Designing a nanobody against Arabidopsis FKBP53

The target is peptidyl-prolyl cis-trans isomerase FKBP53 from Arabidopsis thaliana, modelled with this sequence: SQVRTYPNGLIVEELSMGKPNGKRADPGKTVSVRYIGKLQKNGKIFDSNIGKSPFKFRLGIGSVIKGWDVGVNGMRVGDKRKLTIPPSMGYGVKGAGGQIPPNSWLTFDVELINVQLEHHHHHH

The starting binder is a 114-residue nanobody: QVQLQESGGGLVQAGGSLRLSCAASGSIGSDDVAGWYRQAPGKQREFVAISYRGSTLYAGSVKGRFTISRDNAKNTVYLQMNSLEPEDTAVYYCNVYDWTDDYWGQGTQVTVSA

The site spans strands and loops of the target. Its hydrophobic I36, I45 and I50 lie among charged residues, including R34, K38, K80, D109 and E111. Numbering runs sequentially along each chain rather than following an antibody scheme.

All structures and binding effects here come from computation, not measurement. Each mutant makes one substitution in the current lead, the best binder so far.

Q: In the binder's CDR3, W99 rests against target I36, I50, K80, D109 and E111. Does W99F cost us anything in binding?

A: Yes, predicted binding falls sharply, and W99 stays. The mutant cannot be placed reliably on the target. The smaller ring probably covers too little of this broad patch.

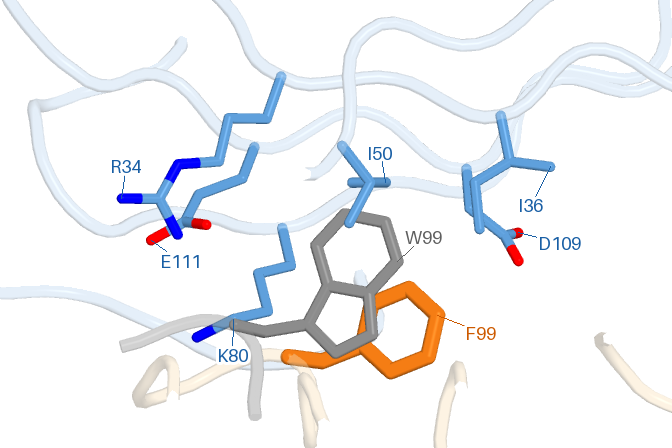
W99F, with the old side chain gray, the new one orange, and target R34, I36, I50, K80, D109 and E111 blue. In every panel, a dashed line is a polar contact in that particular model; some don't hold up in repeat predictions, and the text doesn't count them.

Q: In CDR2, Y52 contacts target I36, K38 and D109, hydrogen-bonding to the last. Does Y52W weaken or strengthen the binder's grip?

A: It weakens the predicted grip and is dropped. No dependable pose emerges. Tryptophan may be too bulky, and it lacks tyrosine's hydroxyl.

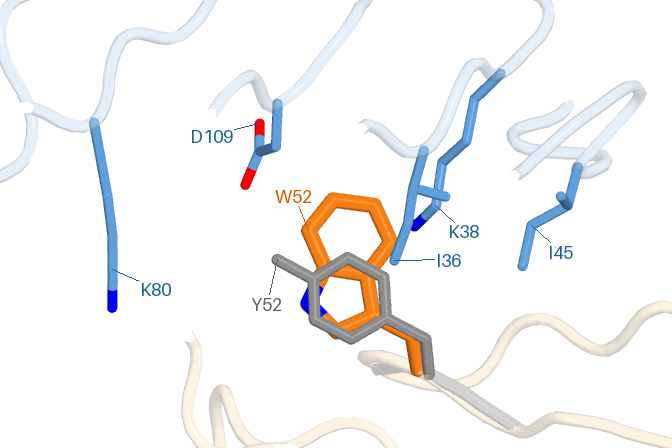
Y52W beside target I36, K38 and D109.

Q: Y97 in CDR3 lies against target R34 and I50 and hydrogen-bonds to E111. Hypothetically, would Y97D make binding worse or better?

A: Worse, by prediction, so Y97 remains. The new contacts are uncertain, but aspartate removes the ring and may be repelled by target E111.

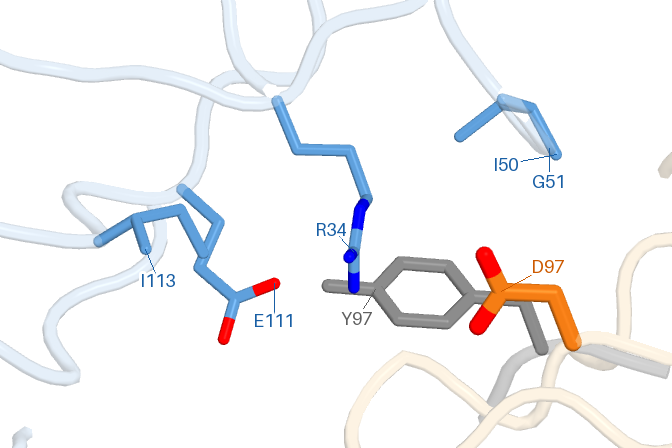
Y97D beside target R34, I50 and E111.

Q: V33 in CDR1 nestles against target I36 and I50. Does V33I affect binding?

A: It seems to: modelled binding weakens greatly, and valine stays. The mutant has no trustworthy pose. The fit may be too snug for even one extra carbon.

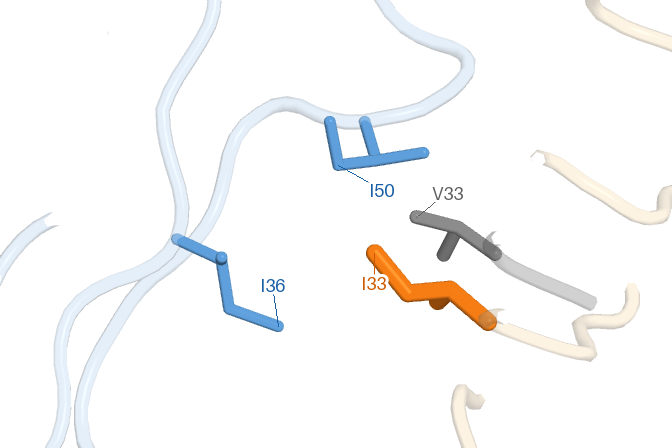
V33I beside target I36 and I50.

Q: Y52R replaces the CDR2 ring that meets target I36, K38 and D109. Which binds more strongly, this mutant or the current lead?

A: The current lead, by a wide predicted margin. Arginine's contacts cannot be assigned. It could in principle pair with target D109, but repulsion from K38 and K80 may outweigh that.

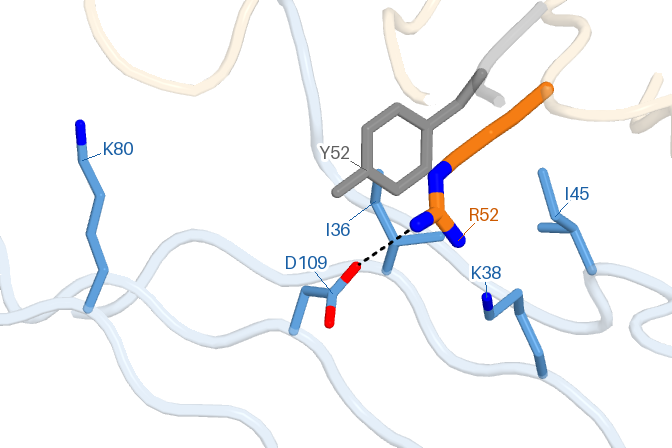
Y52R beside target I36, K38, K80 and D109.

Q: Y52N puts a small amide in place of that same ring and its hydrogen bond to target D109. Is affinity expected to increase?

A: No, little change is expected, and the current lead keeps tyrosine. N52 contacts target I36 and makes side-chain and backbone hydrogen bonds with K38, while binder V33 loses its contact with target I36. The new bonds plausibly offset the lost interactions.

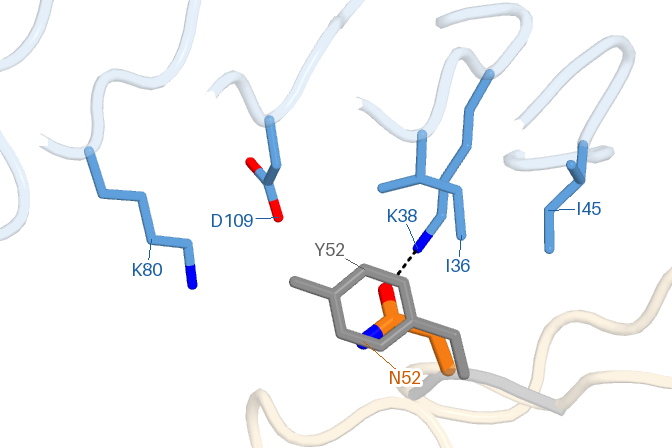
Y52N beside target I36, K38 and D109.

Q: Binder Y97 offers a ring to target R34 and I50 and a hydrogen bond to E111. Does Y97L cost any binding?

A: Yes, the predicted loss is large, and the mutant is discarded. Its placement is unreliable, but the result suggests that hydrophobicity alone cannot replace tyrosine's flat ring and polar tip.

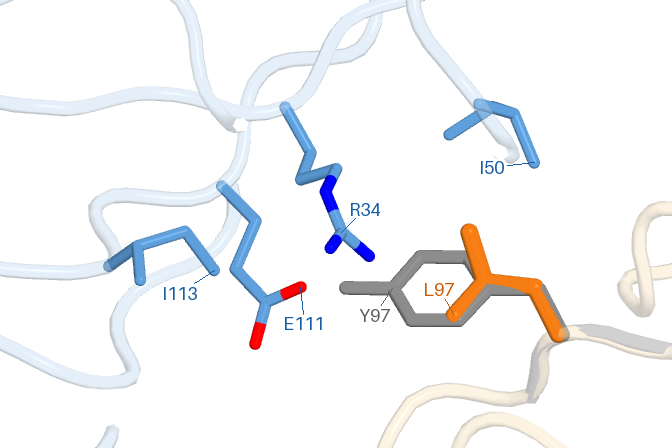
Y97L, overlaid on the earlier design's pose, beside target R34, I50 and E111.

Q: T56 in CDR2 only grazes target I45. Would you say T56F weakens or strengthens the grip?

A: It strengthens the computed grip, and this mutant becomes the current lead. F56 also just grazes target I45, so the contacts do not explain the gain.

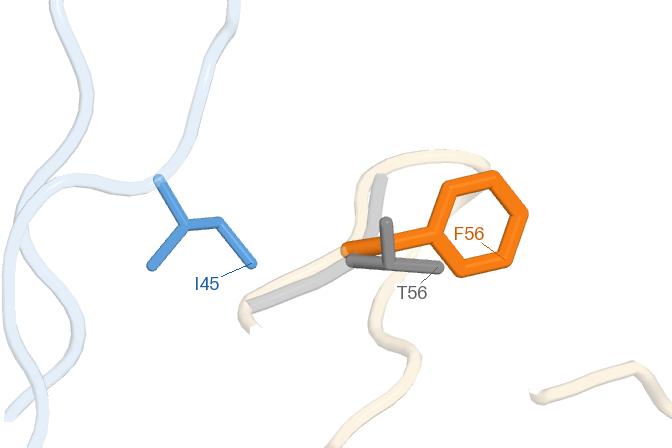
T56F beside target I45.

Q: With F56 in place, binder V33 still sits against target I36 and I50. Would V33I now make binding worse or better?

A: Far worse in the prediction, again without a credible pose, so valine stays. The repeat supports the idea that space here is tight.

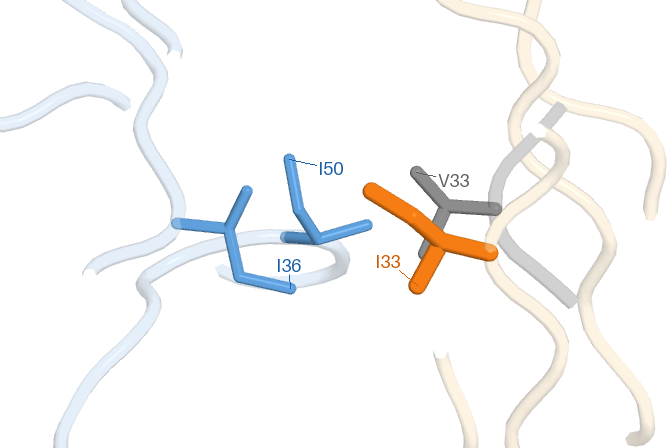
V33I in the F56 background, beside target I36 and I50.

Q: T100 in CDR3 makes only glancing contact with target E111. Can you tell whether T100Y affects binding?

A: It seems to: predicted binding weakens, and the substitution is set aside. The bound arrangement is uncertain. A large ring may disturb the loop that presents binder W99.

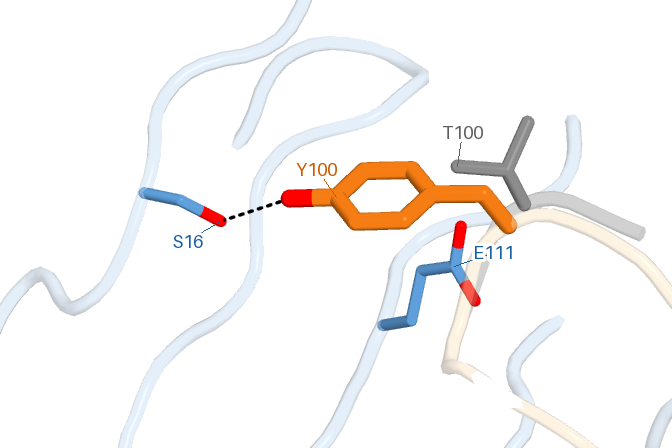
T100Y beside target S16 and E111.

Q: R53 in CDR2 lightly brushes target K38 and D109. How does R53Q rank against the current lead?

A: The mutant is predicted to bind more strongly and becomes the current lead, carrying F56 and Q53. Glutamine hydrogen-bonds to target K38. Removing a positive charge probably helps too, since R53 lies near target K80 in the starting model.

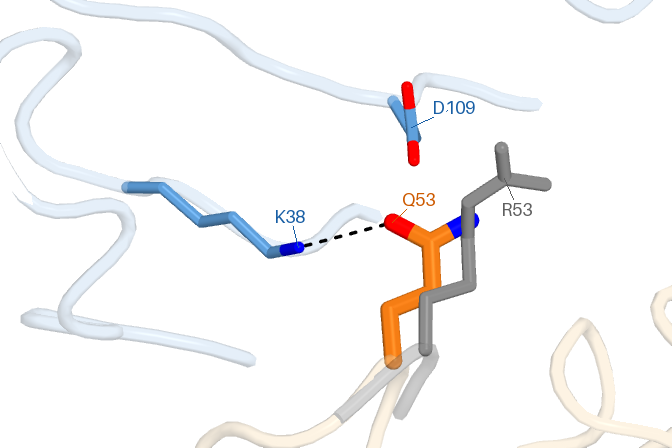
R53Q beside target K38 and D109.

Q: Binder Y97 now hydrogen-bonds to target R34 and E111 while leaning on R34 and I50. Is Y97F expected to increase affinity?

A: No, a decrease is expected, and tyrosine stays. F97 keeps the packing against target R34 and I50 but loses the hydrogen bonds, which suggests that the hydroxyl itself contributes.

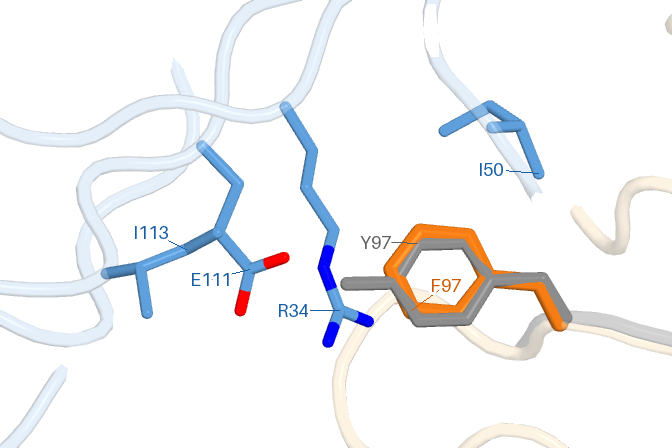
Y97F beside target R34, I50 and E111.

Q: With F56 and Q53 nearby, binder Y52 still contacts target I36 and K38 and hydrogen-bonds to D109. Does Y52W cost us anything in this setting?

A: Yes, much predicted binding is lost, and Y52 stays. W52 touches target I36, K38, I45 and D109, and binder S55 gains a hydrogen bond to the target's I45 backbone. However, the hydrogen bonds from position 52 to target D109 and from binder Y97 to target R34 disappear. Wider contact apparently cannot make up for them.

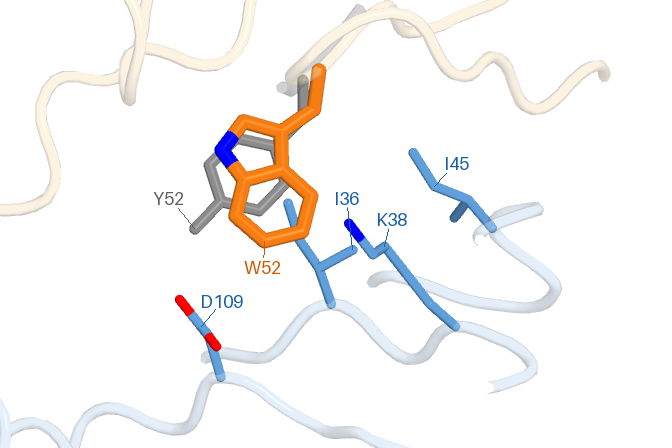
Y52W beside target I36, K38, I45 and D109.

Q: D98 in CDR3 scarcely reaches target K80. Does D98E loosen or tighten the grip?

A: Neither: the modelled grip is essentially unchanged, and D98 is retained. E98 makes no lasting target contact, and binder D102 loses its salt bridge to target R34, hinting that this bridge is dispensable.

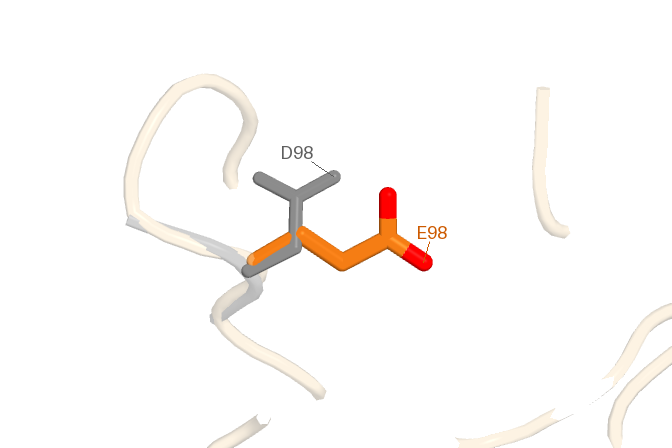
D98E, with no target residue near enough to draw.

Q: Binder T100, next to W99, just skims target E111. Hypothetically, would T100G make binding worse or better?

A: Better, by prediction, and G100 joins F56 and Q53 in the current lead. Contact with target E111 remains marginal and does not explain the gain. Glycine may let the loop settle more comfortably, which would fit the loss with bulky tyrosine.

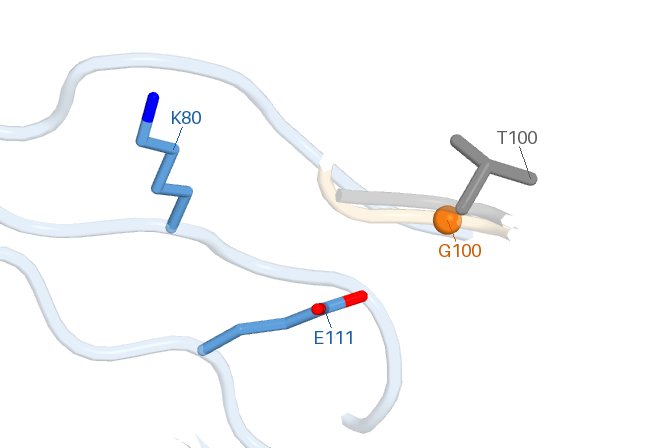
T100G beside target K80 and E111.

Q: The binder's own I50, in CDR2, makes faint contact with target I36, I45 and S48. Does I50Q affect binding?

A: It seems to: computed binding weakens greatly, so isoleucine stays. Q50 gains a hydrogen bond to target S48, but burying a polar amide beside the target's isoleucines probably costs more than the bond returns.

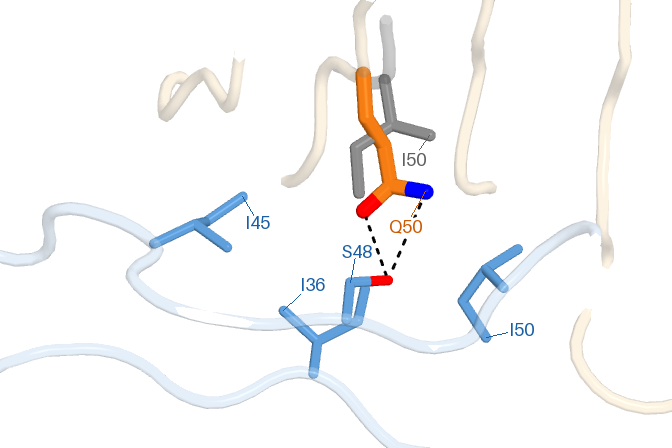
Binder I50Q beside target I36, I45, S48 and I50.

The best design overall combines T56F, R53Q and T100G and is predicted to bind far better than the start, with a confidently modelled interface: QVQLQESGGGLVQAGGSLRLSCAASGSIGSDDVAGWYRQAPGKQREFVAISYQGSFLYAGSVKGRFTISRDNAKNTVYLQMNSLEPEDTAVYYCNVYDWGDDYWGQGTQVTVSA

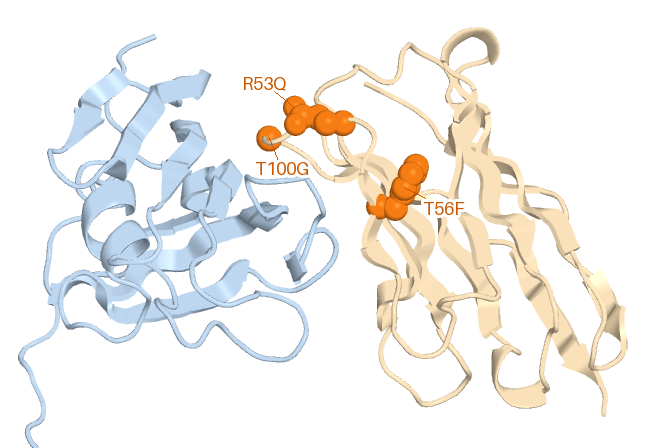
The final complex, with the target pale blue, the binder pale orange and the side chains that differ from the start as orange spheres.

Against this target, the predictions favor a close-fitting core over target I36 and I50, edged with hydrogen bonds. On the binder, that means compact valine at 33, broad tryptophan at 99, hydrophobic isoleucine at 50, and tyrosine at 97 for both its ring and its hydroxyl. Position 52 suits a neutral hydrogen-bonding side chain, either tyrosine reaching target D109 or asparagine reaching target K38. Binder Y37, F47, S55, L57 and W104 add contacts along the target's G43 to K52 stretch, though no mutant tests them.

Around that core, the predictions favor neutral glutamine at binder position 53, phenylalanine at 56 and glycine at 100, the last two for reasons the contacts leave open. They advise against arginine near target K38 and K80, extra bulk at binder 33, 52 or 100, trimming the aromatic side chains at 97 and 99, and a polar amide at binder 50.